How does an antibody grip a surface where bulky aromatic rings lie among charged side chains? It has to cover the rings while leaving nearby polar groups with partners or access to water. That is the problem posed by this site on a DUF4242 domain-containing protein from Mycobacteriaceae. All structures and binding outcomes here come from calculation, not experiment.

Target: MTLPLFDLPGRAERGKRAERTEWGVRWLRDYVTTKRGQITDAPNEHQAREWATHPEAQYWGFPAGYVQVVSRTIVTYTGPWDSAE

Starting antibody Fv: VH: QVQLVQSGAEVKKPGSSVKVSCKASGGSFMVSAFSWVRQAPGQGLEWMGGIIPLPDVINYAQKFQGRVTITADESTSTAYMELSSLRSEDTAVYYCARGRNFYDESSGILYIIFRIWGQGTTVTVSS VL: QSALTQPASVSASPGQSITISCTGTSSLDIGDLYVSWYQQHPGKAPKLLIFDDSKRPSGVSHRFSGSKSGNTASLTISGLQAEDEADYYCASTDSSNVNVFGTGTKVTVL

Co-folded model of the target and the binder:
Amino acid sequence: MTLPLFDLPGRAERGKRAERTEWGVRWLRDYVTTKRGQITDAPNEHQAREWATHPEAQYWGFPAGYVQVVSRTIVTYTGPWDSAE
Amino acid sequence: QVQLVQSGAEVKKPGSSVKVSCKASGGSFMVSAFSWVRQAPGQGLEWMGGIIPLPDVINYAQKFQGRVTITADESTSTAYMELSSLRSEDTAVYYCARGRNFYDESSGILYIIFRIWGQGTTVTVSS
Amino acid sequence: QSALTQPASVSASPGQSITISCTGTSSLDIGDLYVSWYQQHPGKAPKLLIFDDSKRPSGVSHRFSGSKSGNTASLTISGLQAEDEADYYCASTDSSNVNVFGTGTKVTVL
């Protein structure tokens, strides 16, 4: 996006777009307080995948196939500062 | 090489609080159940409560409801138990234990089998 | 009082067998629940002996066996040895997912 730059008394600031990915697991079975279809957030991709496929999870927690790794894109648009008057 | 290492012994005054830590090594921290079990001198084992970090389930024994707070910190693989409003009868050895879970979908009961125990933390409450 | 009742003590001579009972109360019927058993030597943390009523984890002697009939679970120690002198606890989970330990049994080897 291009801003005009002709003898400006002050330059208007363009809005900004940012993206990030959030990771989690979808429950494919009921487990304690979670229900089939419920999403639990994970701190990052590595943790989400570890919960779903790590052999220790099957040993210490729930069987393989109880969760599926999911993700979503979060897009944030930050508008420019503007005069309140 | 799954281990649980607890913080050191504490001497506390009545009315204060104590926070005991339990550092886990080995295994996946977030999917494990962590429980706190205490034992007063000459007495039996008493389950206080537990946490399963995934899916963030916390249960307390009714006796301790309102006085105990159990938390977990994934970044340090550490579980915590804080007991407030201490009394002399809270003098005990406090154990953390790491469990294998078995969830019975038909009953909704989560069975926890305490396979790994910490070394215990002695808390003495005296005036 | 715990919802799981055990005898306070049991004793026998080396080489004999003993059985420790763990009986649910009216508030906790263990007939349809899984029971585990723990051994505790003085000054030490408990150690898992039996889970899922009758299964032994690796490293636990075959001299320890578990069973359940009706509202009573049992731990049997065969070929009793001096090192078996310890406290023993049964455990289970109620319908509110609250864990319960039995009252505990001191085993004495004569």

Residues are numbered sequentially along each chain, not by an antibody scheme. Each variant is built on and compared with the current lead, initially the starting design.

## Variant 1

Problem: What does heavy L110M do in CDR-H3?

Solution: Computed binding goes down. Methionine is more flexible than branched leucine, but neither design can be placed reliably on the target, so contacts offer no explanation.

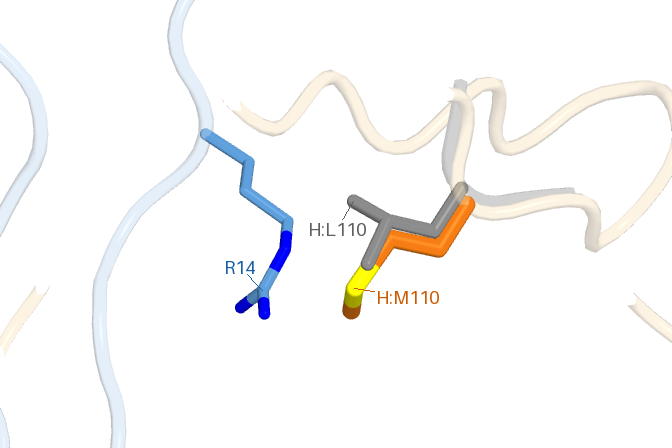
Heavy L110M near target Arg14, with the old side chain gray, the new one orange and the target blue. In every panel, a dashed line is a polar contact in that particular model; the description keeps to bonds found in a majority of the models.

## Variant 2

Problem: How does heavy G27N/R98W fare?

Solution: The pair is disfavored by the calculation. CDR-H1 gains an amide and CDR-H3 trades a positive charge for a large ring. The binding geometry is uncertain, and neither edit can be blamed alone.

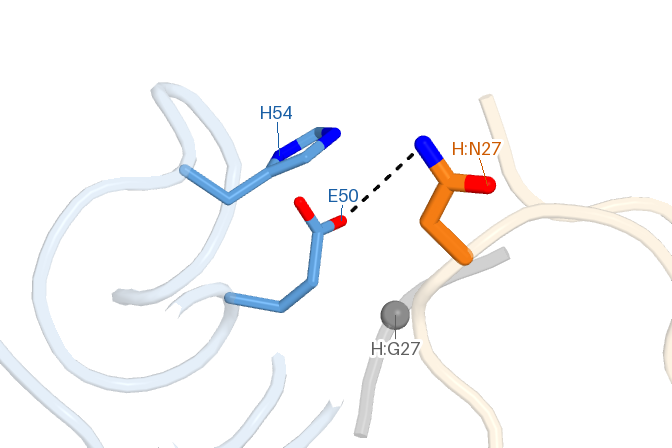
Heavy G27N with target Glu50 and His54.

## Variant 3

Problem: What follows from the aromatic ring of heavy L110F?

Solution: A predicted loss. Leucine outperforms both hydrophobic replacements, though no dependable model of the complex shows why.

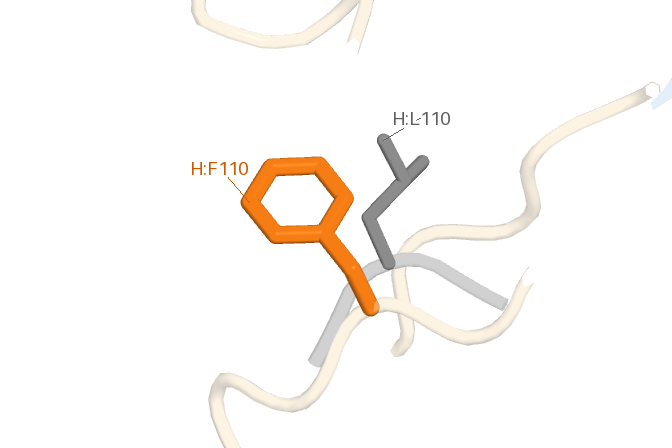
Heavy L110F, with no target residue near enough to draw.

## Variant 4

Problem: Does heavy V31I in CDR-H1 make a difference?

Solution: Computed binding is essentially unchanged. Isoleucine adds one carbon to a similar branched side chain, and the docking remains unsettled. Valine stays.

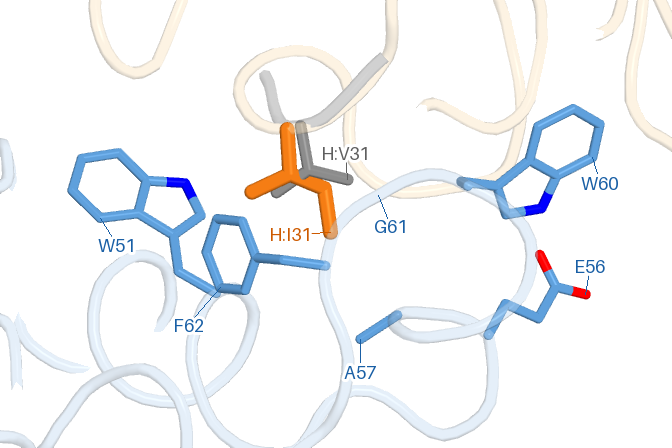
Heavy V31I among target Trp51, Ala57, Trp60 and Phe62.

## Variant 5

Problem: What happens when heavy G27E adds a negative charge?

Solution: The edit is expected to reduce affinity. CDR-H1 may need glycine's backbone freedom, but there are no trustworthy contacts to support that inference.

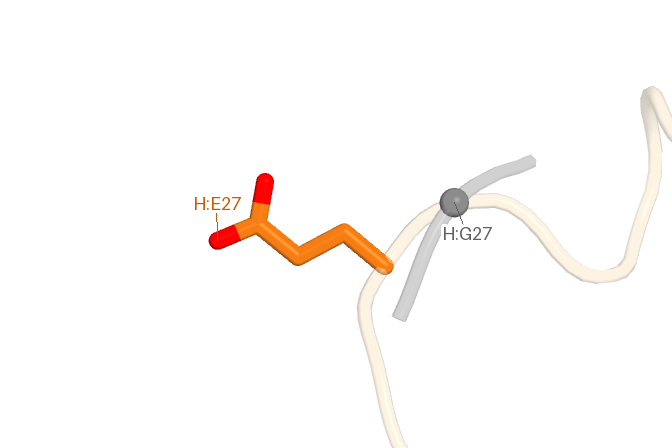
Heavy G27E, with no target residue in drawing range.

## Variant 6

Problem: How does heavy N101H in CDR-H3 affect the complex?

Solution: Computed binding goes up sharply. Where the asparagine design has no reliable placement, heavy His101 rests against target Tyr31, Gly61 and Phe62. It hydrogen-bonds to that tyrosine through both side chain and backbone, and its backbone pairs with the glycine's. Histidine probably suits this spot by combining a flat ring with hydrogen bonding. This variant becomes the current lead.

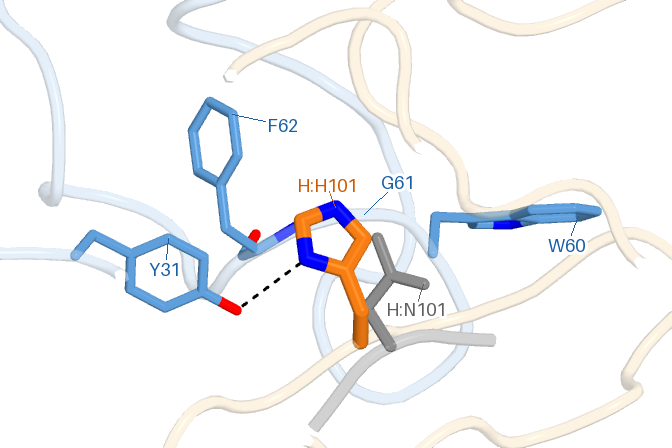
Heavy N101H with target Tyr31, Trp60, Gly61 and Phe62.

## Variant 7

Problem: What does light P57S do in CDR-L2?

Solution: Predicted affinity holds about level. The proline touches target Tyr59, whereas serine finds no lasting partner, and several heavy-chain contacts rearrange. The proline contact seems dispensable or compensated. The edit is not kept.

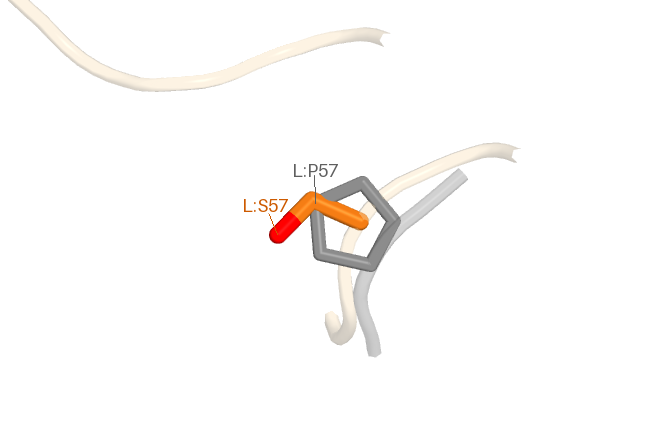
Light P57S, with no target residue close enough to show.

## Variant 8

Problem: What comes of heavy F102K/R115M in CDR-H3?

Solution: A predicted gain, and both edits carry forward. Heavy Phe102 makes a backbone hydrogen bond to target Tyr31, which lysine only grazes. Heavy Arg115 lies against target Tyr59 and Trp60, while methionine keeps just the tryptophan. Heavy Ser28 and Val31 also pick up contacts with target Ala57. Methionine's pliable, nonpolar chain may suit the indole ring, but the credit cannot be divided.

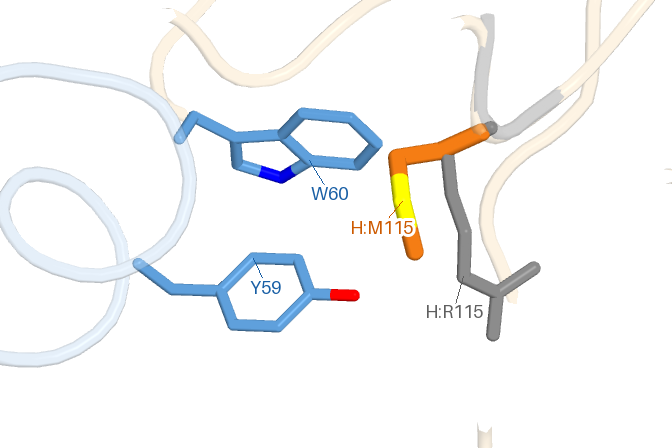
Heavy R115M beside target Tyr59 and Trp60.

## Variant 9

Problem: How does the neighboring edit, heavy I116F, fare?

Solution: It is predicted to destabilize the complex severely. Both side chains touch target Trp60, but with phenylalanine, heavy Met115 switches from that ring to target Tyr59, and heavy Ser28 loses its hydrogen bond to the target Ala57 backbone. The extra bulk may crowd its neighbors.

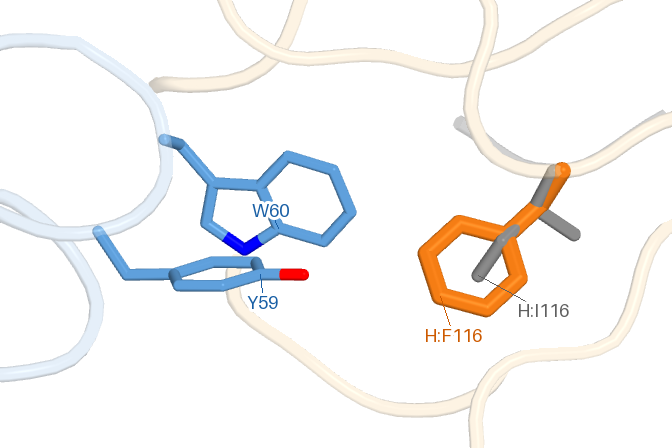
Heavy I116F with target Tyr59 and Trp60.

## Variant 10

Problem: What does heavy L110F do in this newer background?

Solution: Computed binding goes down again. Leucine and phenylalanine both meet target Val32, so the contacts do not explain the difference. Given the methionine result, shape may matter beyond hydrophobicity.

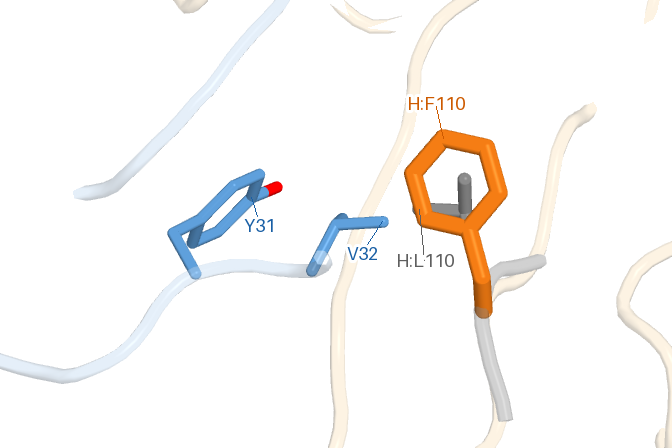
Heavy L110F near target Tyr31 and Val32.

## Variant 11

Problem: What is the effect of heavy S32P in CDR-H1?

Solution: A large predicted loss. Serine sits against target Trp60, and with proline the antibody no longer docks convincingly. Proline restricts the backbone and removes its amide hydrogen, which may distort the loop.

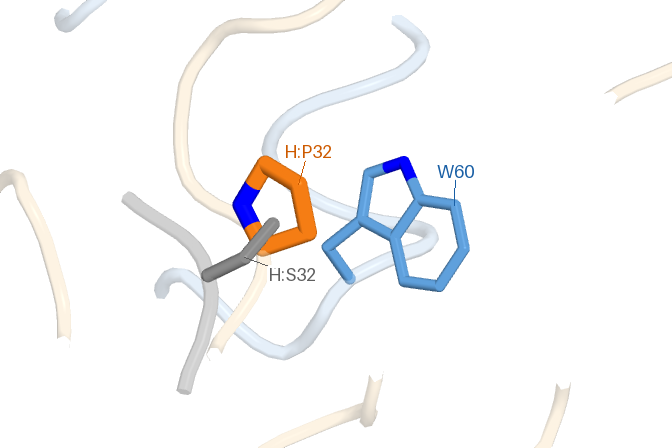
Heavy S32P beside target Trp60.

## Variant 12

Problem: How does the complex respond to heavy H101G?

Solution: Computed binding goes down steeply. Histidine's hydrogen bond to target Tyr31 disappears, as does its packing with target Tyr31 and Gly61. Glycine instead makes a backbone hydrogen bond with target Trp60, which apparently cannot compensate. Heavy Ile116 also loses that tryptophan.

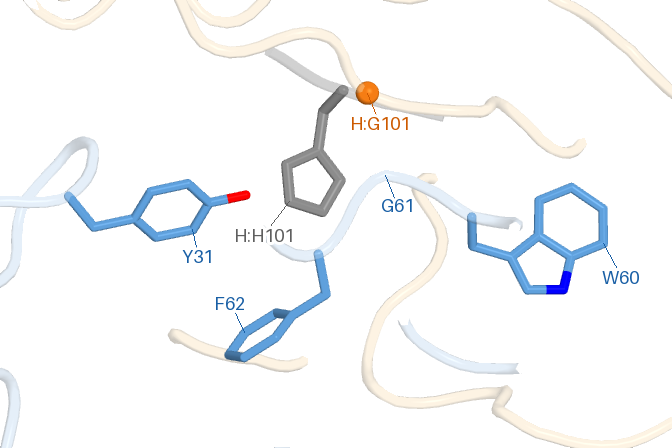
Heavy H101G with target Tyr31, Trp60, Gly61 and Phe62.

## Variant 13

Problem: What does heavy L54V do in CDR-H2?

Solution: It is expected to enhance affinity. Leucine contacts target Trp27, Thr40, Trp51 and Phe62, and the shorter valine keeps all but Trp27. Meanwhile heavy Ser28 gains a hydrogen bond to target Glu50 and packing against target Ala57. A smaller side chain may let the adjacent loops settle better. This variant is now the current lead.

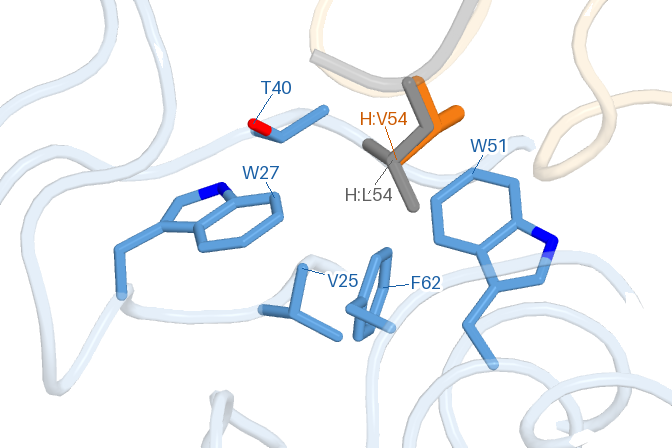
Heavy L54V among target Trp27, Thr40, Trp51 and Phe62.

## Variant 14

Problem: What results from heavy R98F/E105Y in CDR-H3?

Solution: The calculation strongly disfavors it. Phenylalanine, like arginine, touches target Trp60. Heavy Glu105, although near the like-charged target Asp30, hydrogen-bonds to its backbone and forms a salt bridge with target Arg29, whereas tyrosine merely brushes the aspartate. A new salt bridge between heavy Arg100 and target Glu56 seems insufficient compensation. Either edit, or both, could be responsible.

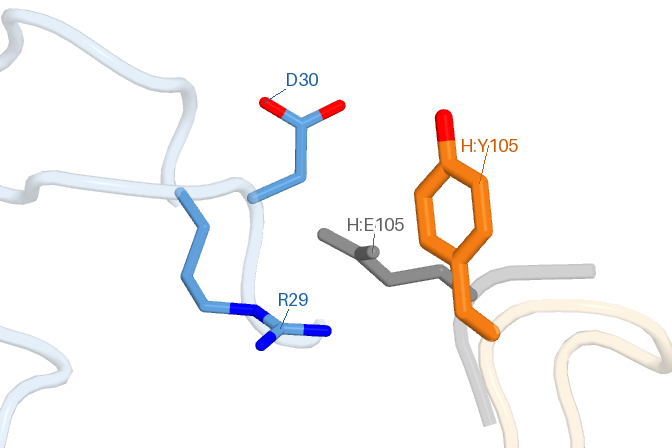
Heavy E105Y with target Arg29 and Asp30.

## Variant 15

Problem: How does heavy R98S fare as a single edit?

Solution: It brings a large predicted loss. Serine still touches target Trp60, but heavy Gly27 and Ser28 lose hydrogen bonds to target Glu56 and Ala57, respectively. Arginine's length and charge may support the surrounding loops or allow a cation–π attraction to the indole.

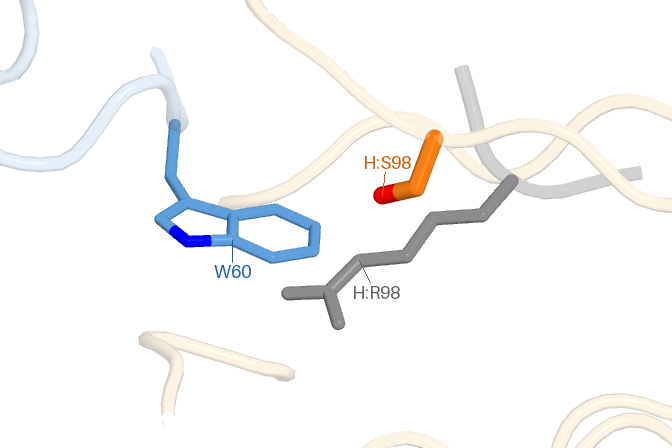
Heavy R98S beside target Trp60.

## Variant 16

Problem: What happens with heavy H101A?

Solution: Affinity is expected to fall greatly. Like glycine, alanine exchanges histidine's contacts with target Tyr31 and Gly61 for a backbone hydrogen bond with target Trp60. Heavy Ser28 also releases target Glu50 and Ala57. Because alanine is less flexible than glycine, the missing ring is a likelier shared cause than a loosened loop.

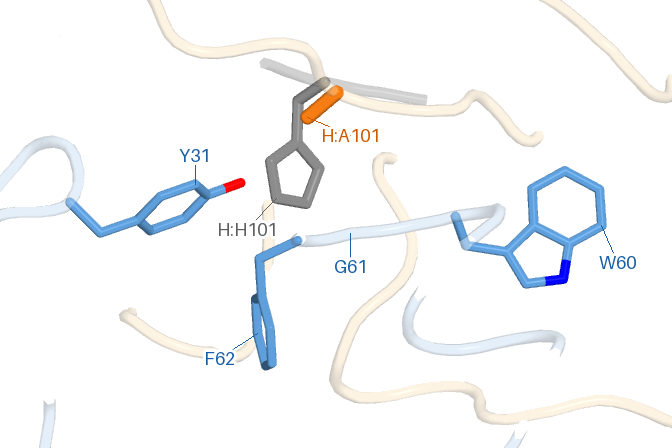
Heavy H101A with target Tyr31, Trp60, Gly61 and Phe62.

## Variant 17

Problem: What does heavy R100N/Y103T do in CDR-H3?

Solution: The pair is predicted to destabilize the complex greatly. Asparagine retains arginine's packing with target Tyr59 and Trp60 but loses the hydrogen bond to the Tyr59 backbone. Heavy Tyr103 spans target Asp30, Tyr31 and Val32, while threonine reaches only Tyr31. The antibody also shifts position. Shorter reach is a plausible cause, though the edits are not tested separately.

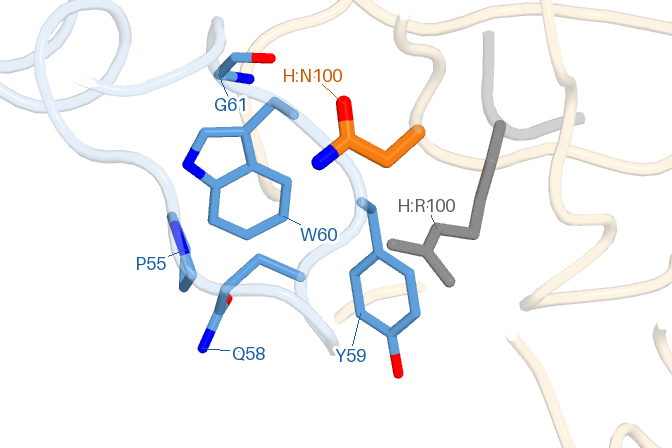
Heavy R100N near target Gln58, Tyr59 and Trp60.

## Variant 18

Problem: How does heavy S32P/G99F fare?

Solution: Computed binding goes down by a wide margin. In the current lead, heavy Ser32 rests on target Trp60 and heavy Gly99 skims it, but the variant has no credible docking. Proline alone already gives a large predicted loss, so phenylalanine's share is unknown.

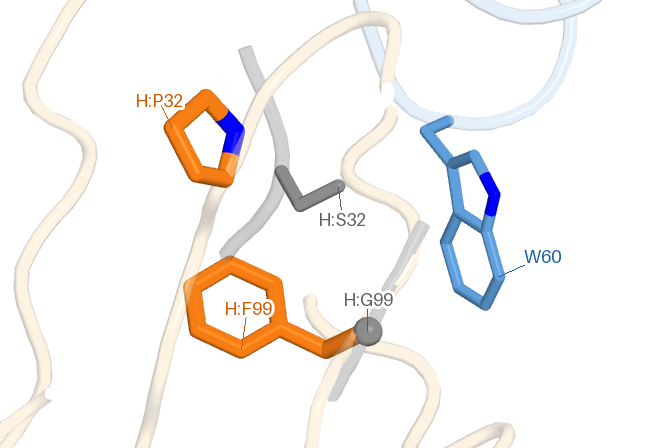
Heavy S32P/G99F with target Trp60.

## What this target wants

The best design overall carries heavy L54V/N101H/F102K/R115M, with a large predicted gain over the start and a confidently modelled interface.

Final design: VH: QVQLVQSGAEVKKPGSSVKVSCKASGGSFMVSAFSWVRQAPGQGLEWMGGIIPVPDVINYAQKFQGRVTITADESTSTAYMELSSLRSEDTAVYYCARGRHKYDESSGILYIIFMIWGQGTTVTVSS VL: QSALTQPASVSASPGQSITISCTGTSSLDIGDLYVSWYQQHPGKAPKLLIFDDSKRPSGVSHRFSGSKSGNTASLTISGLQAEDEADYYCASTDSSNVNVFGTGTKVTVL

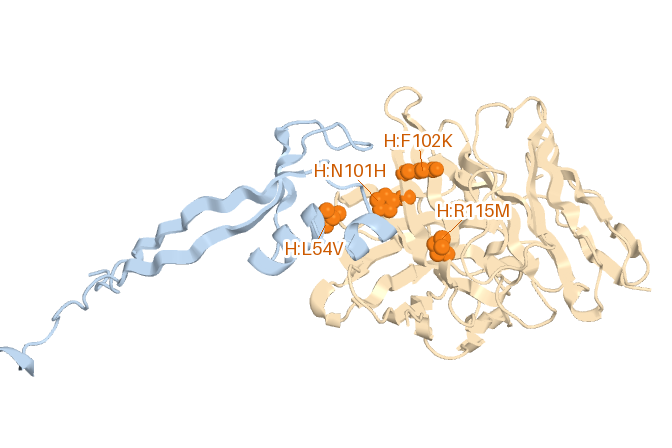
The whole final complex, with the target pale blue, the binder pale orange and side chains that differ from the start as orange spheres.

The predictions favor an interface carried by the heavy chain. The clearest preference is histidine at heavy 101, a ring that both packs against and hydrogen-bonds to target Tyr31. Asparagine, glycine and alanine all fall far short. Along the same target loop, heavy Tyr103 provides broad coverage and heavy Glu105 pairs with target Arg29, though neither is tested alone. Heavy 110, against target Val32, prefers leucine.

Target Trp60 is surrounded by heavy Val2, Ser32, Arg98, Arg100, Met115 and Ile116. Here the calculation favors keeping the arginines, the small serine and the nonaromatic hydrophobic side chains. At target Trp51 and Phe62 it favors compact branched residues: valine over leucine at heavy 54, and valine at heavy 31, where isoleucine brings no change in the starting design.

The predictions argue against proline at heavy 32, phenylalanine at heavy 110 or 116, glutamate at heavy 27, and small side chains at heavy 98 or 101. Several large predicted losses keep the edited residue touching the target while CDR-H1 hydrogen bonds to target Glu56 or Ala57 disappear, so an edit is best judged across the whole interface.